Side-chain swaps in a minibinder against inosine-5-monophosphate dehydrogenase

The target is inosine-5-monophosphate dehydrogenase from Ectothiorhodospira.

Target sequence: MKIADAMTKSIDTITGGSSITDAARKMRDMGTGFLPVTDADQERLIGVTTDRDMVIRCLAEGKDPSHTPVREAMSEKVLYCFANDELDAAAQSMADQQVYRLVVLDSPESKRLSGIITVGDIRRHGDEAAAERAAERIADAA

Starting binder sequence: GEKKYFTKEQQEEMRKGKDAEVLVKAFEEARKLGYSKEERDAMKKQAERLYDEVYKENPELSDYGGNKKYRDDHYKEVL

A model of the two together, with the target as the first chain:
């Protein structure tokens, strides 16, 4: 099974110039703690941000979230895989990197955002054993 | 005992996975009240403990699997 067949395709993004307050509202509306961050034209993925990143890098530092751009709280390094890779490769990558999700890009040549793949997506699409092994590995990351 | 920085209602909202806006509002109030760095750090630690409770029961809600060392130490290649 390909990652494209199991991934979440309906993803929302936020631009790097958007405020932390806007990011928090979008996270609430989408029911997620994770947003891909794009450039102003929404053409390139430039990073990712999380509710935890916003706490650590903005809020706890005393910055005003309504006047702080997301790029100040984002991570420029993105954990990713490709839509045409095998689903087992995503599970192995999650186990190895100890993360519950990866950004999915369409191909190595274009690197356009295609979706997000999670441990839950892998479990729901019939590879429960691989998903549980990944989850156990991630939980052991102390 | 320990000073509580989040109300019971806020904690319940965070446990439901709608925590980003709760955190923004709570830290905005702390900033307006003039919380010191030490107070904001204590507040951050309480938020992290609430995250740990939620993620223990629902590990897939965590962006980095709850791995604190991973969040602090690593990111893969920028695109």

All structures and binding outcomes here come from computation, and none has been measured.

Y51L in the binder, compared with the starting sequence, produces much tighter predicted binding. On helix 3, both tyrosine and leucine rest against target D51 and R52, but with leucine the binder shifts and its Y55 gains a hydrogen bond to target D51. The smaller side chain may allow a better seating, even though binder D63 loses its salt bridge to target R101. This design becomes the template, the best so far, on which further swaps are made.

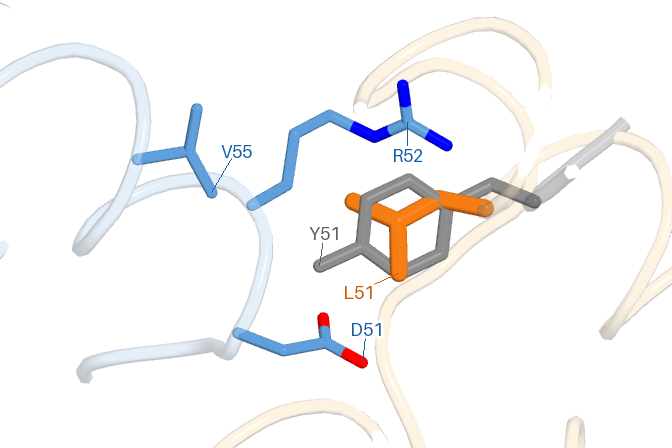
Y51L beside target D51, R52 and V55, with the old side chain gray, the new one orange and target residues blue. Only one of the repeated predictions is pictured each time, with dashes for its possible hydrogen bonds; some don't hold up in repeat predictions, and the text doesn't count them.

Here F27M sharply lowers predicted binding. The phenylalanine, on binder helix 2, lies across a nonpolar patch formed by target V55, L59 and A60. Methionine keeps L59 but meets target M54 and C58 instead of the others, and the binder moves. A flexible chain seems a poor substitute for the broad, rigid ring, so the template keeps F27.

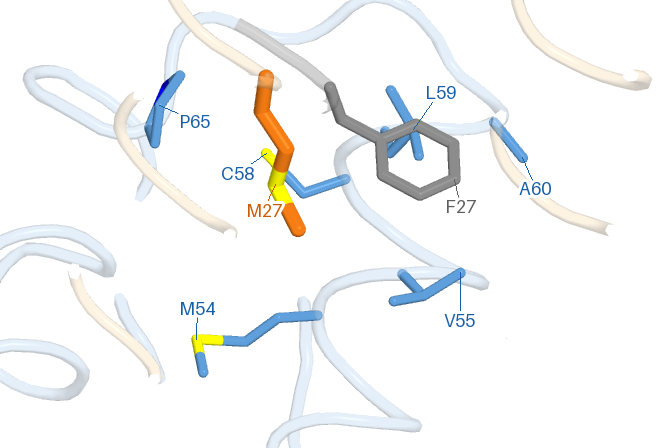
F27M with target M54, V55, C58, L59 and A60.

It seems that A20S, placed in the template, is strongly unfavorable to modelled binding. Serine touches target A24 and M27 from helix 2 just as alanine does, so the contacts alone do not explain the drop. One plausible cost is burying a hydroxyl against nonpolar side chains that cannot hydrogen bond to it. Alanine stays.

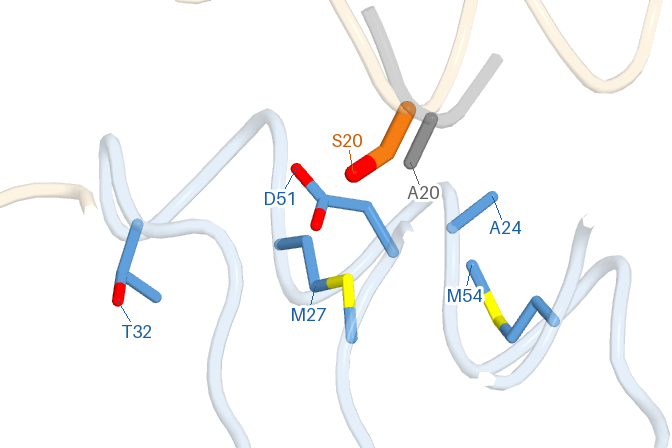
A20S with target A24, M27, T32, D51 and M54.

R31H is flagged as probably looser than the template in the prediction. The arginine on helix 2 forms a salt bridge with target D64, whereas histidine, shorter and mostly uncharged, only grazes target G62. Losing the charge pair is the likely cause, and the swap is dropped.

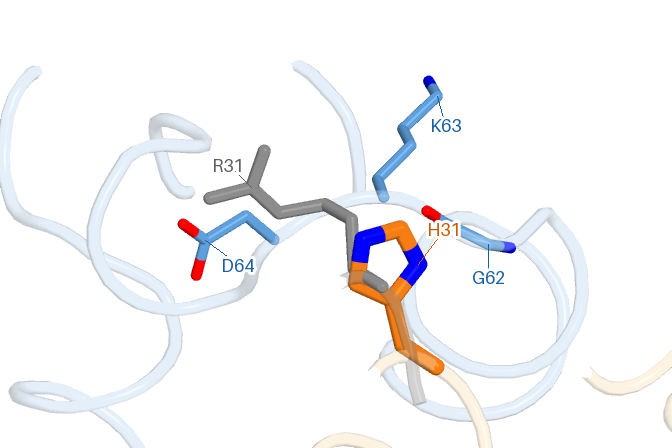
R31H near target G62, K63 and D64.

A20L in the binder produces much looser computed binding than the template. Leucine retains alanine's contacts with target A24 and M27 and also reaches D51 and M54, but the binder is displaced and its V24 leaves target A24. Touching more of the target need not mean fitting it better, and this spot appears to have little spare room. The template is unchanged.

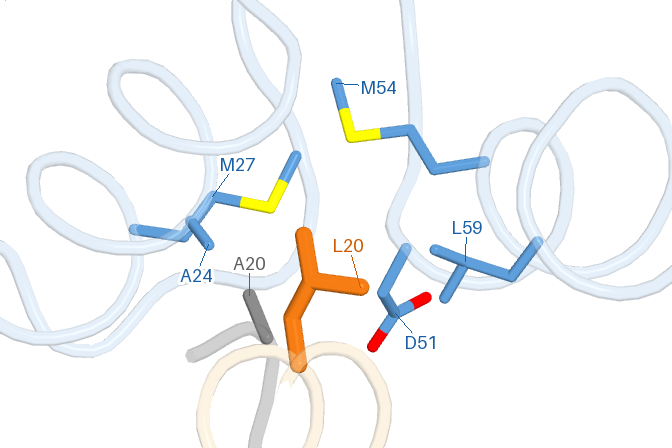
A20L among target A24, M27, D51 and M54.

Here D72E keeps predicted binding about steady. Neither acid makes a lasting contact with the target from this binder loop, so a slightly longer side chain of the same charge presumably has little to alter. The template retains D72.

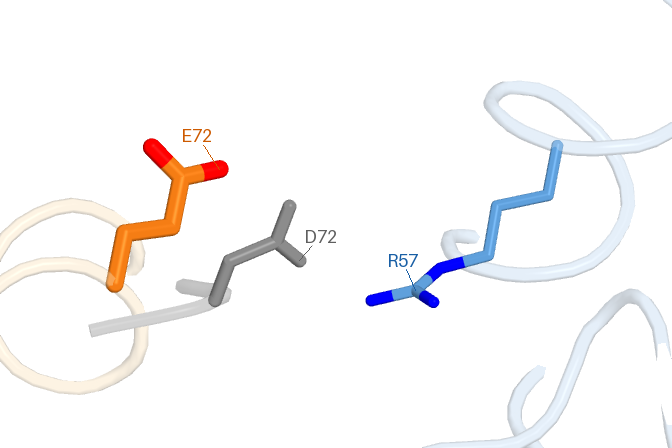
D72E shown with target R57.

F27L, placed in the template, appears highly unfavorable to predicted binding. Leucine still meets target V55 and L59, but trades A60 for C58 and P65. The binder repositions, and its R40 moves a hydrogen bond from the backbone of target A60 to that of L59. With methionine also faring badly, nonpolar character seems insufficient without the ring's shape, and F27 remains.

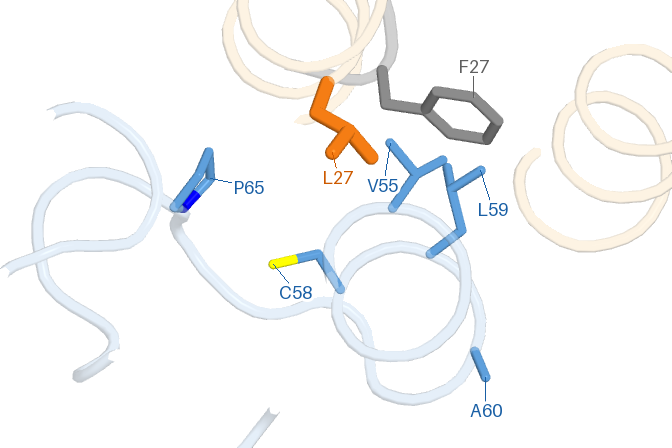
F27L with target V55, C58, L59, A60 and P65.

The prediction flags R40M as probably looser than the template. From helix 3, arginine lies against target A60 and G62 and hydrogen bonds to the A60 backbone. Methionine keeps only a nonpolar contact with A60, and the binder settles differently. Either the lost contacts or the movement could be responsible, and the swap is set aside.

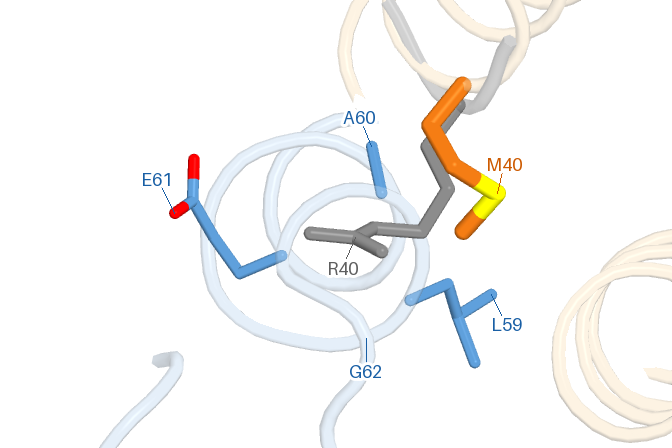
R40M beside target L59, A60, E61 and G62.

L23M, compared with the template, gives looser modelled binding. Both side chains touch target V55 from helix 2, so the contacts offer no clear reason. Branched leucine may simply fit that surface better than the more mobile methionine. L23 is kept.

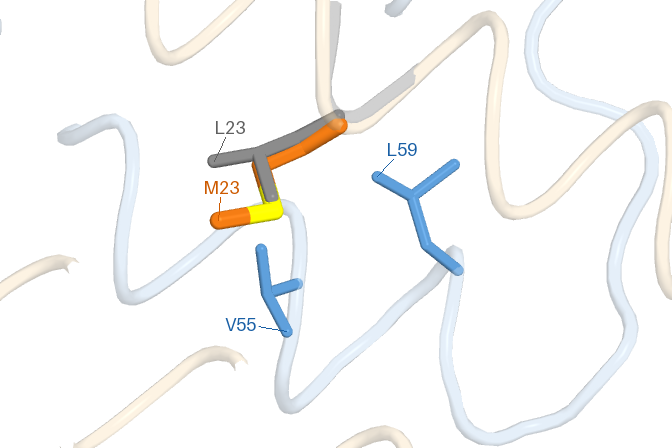
L23M with target V55 and L59.

Here E48L raises predicted binding. The glutamate on helix 3 only brushes target R52 and I56, while leucine sits against both and against V55. The binder shifts, bringing its K18 to target R28 and moving the hydrogen bond of its Y55 from target D51 to the T32 backbone. Covering the target's valine and isoleucine with a nonpolar side chain probably accounts for the gain, and this design becomes the template.

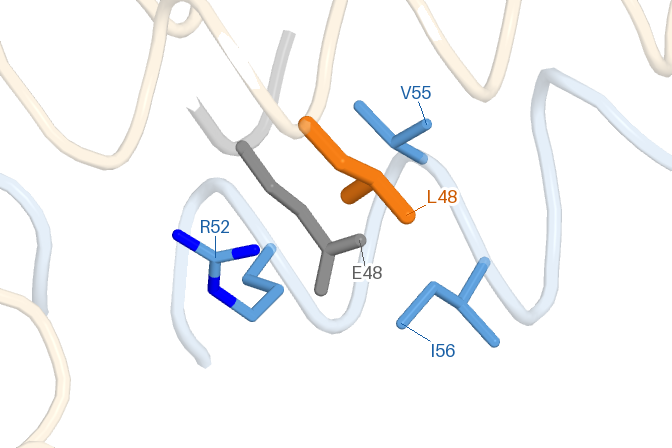
E48L beside target R52, V55 and I56.

It seems that D19A+D63L+N67S, placed in the template, is favorable to computed binding. Binder D19 on helix 2 and D63 in a loop both lie near the negative charge of target D51, and the swaps remove these like-charge pairings. Binder L63 gives up aspartate's salt bridge to target R52 but nestles against the nonpolar F34 and V48, keeping a backbone hydrogen bond to target R101. Further along the loop, S67 loses the hydrogen bonds that asparagine makes to the backbone of target Q97 and Q98. Less repulsion and better nonpolar contact may outweigh those losses, though no single swap can be credited. All three enter the template.

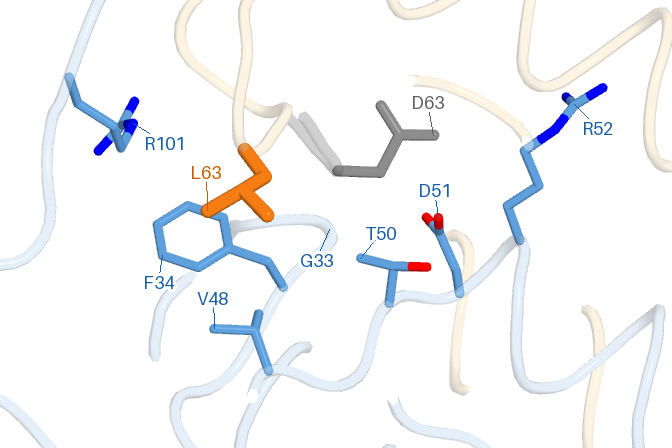
D63L with target F34, V48, T50, D51, R52 and R101.

A20L+E21Y+R71Q is flagged as probably looser in modelled binding than the template. Leucine again extends to target M54, and binder V24 again loses target A24. On helix 2, Y21 lies along target R25 and R28 but lacks glutamate's salt bridge to R28. In the loop, Q71 stays against target R52 without arginine's like charge. A20L is a suspect given its result alone, but the effects cannot be separated here, and none of the swaps is kept.

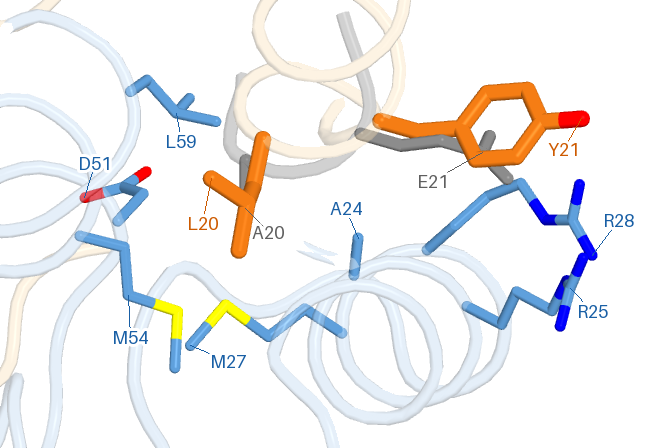
A20L and E21Y with target A24, R25, M27, R28 and M54.

D52E in the binder produces predicted binding roughly equivalent to the template's. The aspartate on helix 3 forms a salt bridge with target R52, while glutamate finds no stable partner. That bridge may be worth little, or new contacts elsewhere may compensate, such as a backbone hydrogen bond between binder Y64 and target Y100. The template keeps D52.

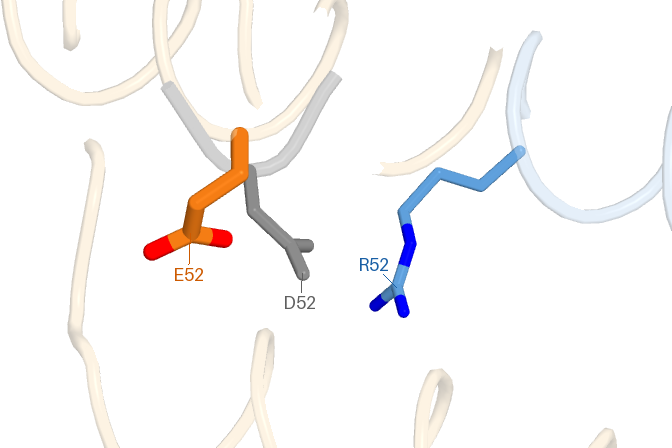
Binder swap D52E beside target R52.

Here R40L leaves computed binding about level. Leucine only skims target A60 and G62 and cannot make arginine's hydrogen bond, while binder K44 gains contact with target I56. The hydrogen bond thus looks dispensable in this template, which cautions against blaming the R40M result on its loss alone. With no gain, R40 stays.

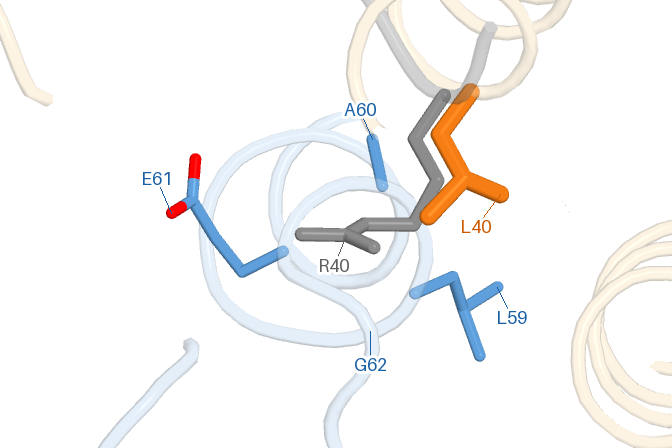
R40L near target L59, A60, E61 and G62.

V24E+R40L+L51F, placed in the template, seems unfavorable to predicted binding. On helix 2, E24 gains a hydrogen bond to target T21 but brings a charge into valine's nonpolar surroundings of target A24, L59 and P65. Binder F51 reaches target V55, which binder L48 no longer touches, and L40 again makes only glancing contact. Since R40L alone changes little, the charge at 24 or the bulk at 51 is the likelier cost. The template stands.

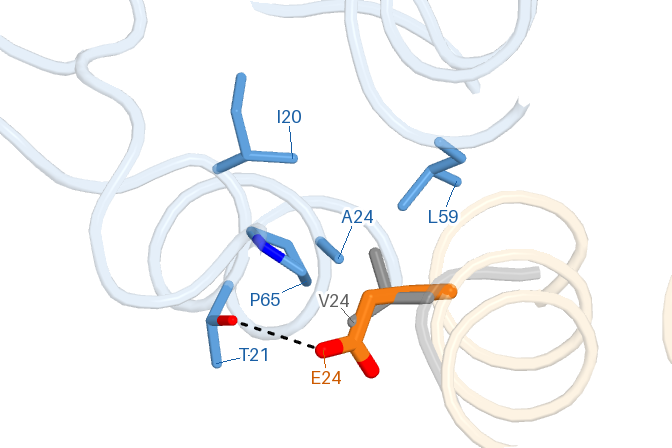
V24E among target I20, T21, A24, L59 and P65.

The prediction flags E60Q as probably indistinguishable from the template. This binder loop residue has a backbone hydrogen bond to target R101 with either side chain, which suggests its charge matters little. E60 is retained.

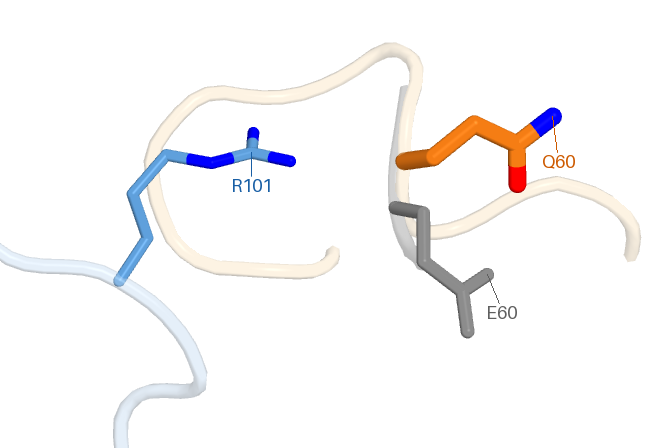
E60Q beside target R101.

G17S+L23F+E60D, compared with the template, produces looser predicted binding. The loop glycine lightly touches target M27, R28, G31 and T32, whereas serine presses against G31. Binder F23 meets target V55 as leucine does, and binder D60 keeps the bond to target R101 while adding one to the backbone of target G120. Binder V24 loses target A24, so added bulk at 17 or 23 may disturb helix 2, but no swap is isolated. None is carried forward.

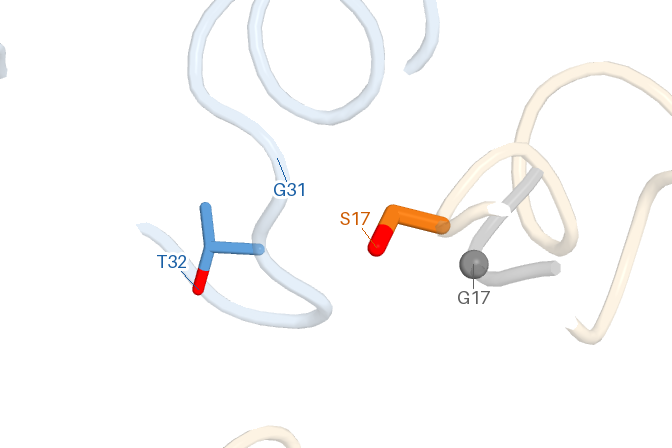
G17S beside target G31 and T32.

The best design overall carries D19A+E48L+Y51L+D63L+N67S. It is predicted to bind far better than the start, and its interface is modelled with confidence.

Final binder sequence: GEKKYFTKEQQEEMRKGKAAEVLVKAFEEARKLGYSKEERDAMKKQALRLLDEVYKENPELSLYGGSKKYRDDHYKEVL

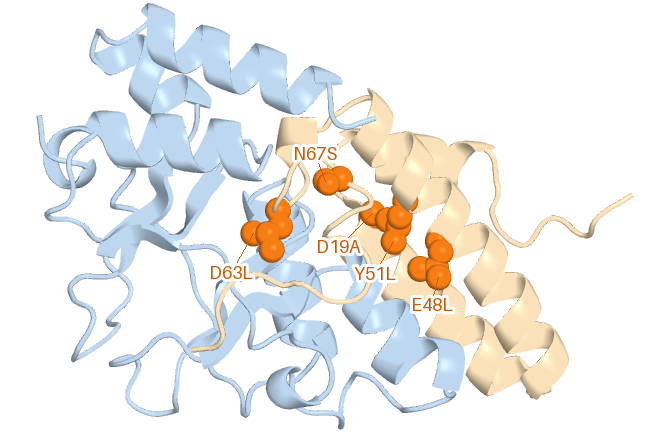
The whole final complex, with the target pale blue, the binder pale orange and side chains that differ from the start as orange spheres.

The predictions favor a binder that covers the target's nonpolar helical surface with closely fitted side chains. On binder helix 2, that means a small alanine at 20 against target A24 and M27, leucine at 23 against V55, and phenylalanine at 27 across V55, L59 and A60, probably with a nonpolar residue such as valine at 24. On helix 3, leucines at 48 and 51 are favored against the target stretch from D51 to I56.

Around this core, the predictions favor arginine at binder 31 to pair with target D64. The best design also pairs its E21 with target R28, has no acid at 19 or 63 beside target D51, and sets L63 against target F34 and V48, though support for these comes only from combined swaps. Binder positions 52, 60 and 72 tolerate conservative changes, while 40 gives mixed results. The changes to avoid, as modelled, are a polar or bulky residue at binder 20, loss of the ring at 27, tyrosine at 51, methionine at 23 and loss of the salt bridge at 31.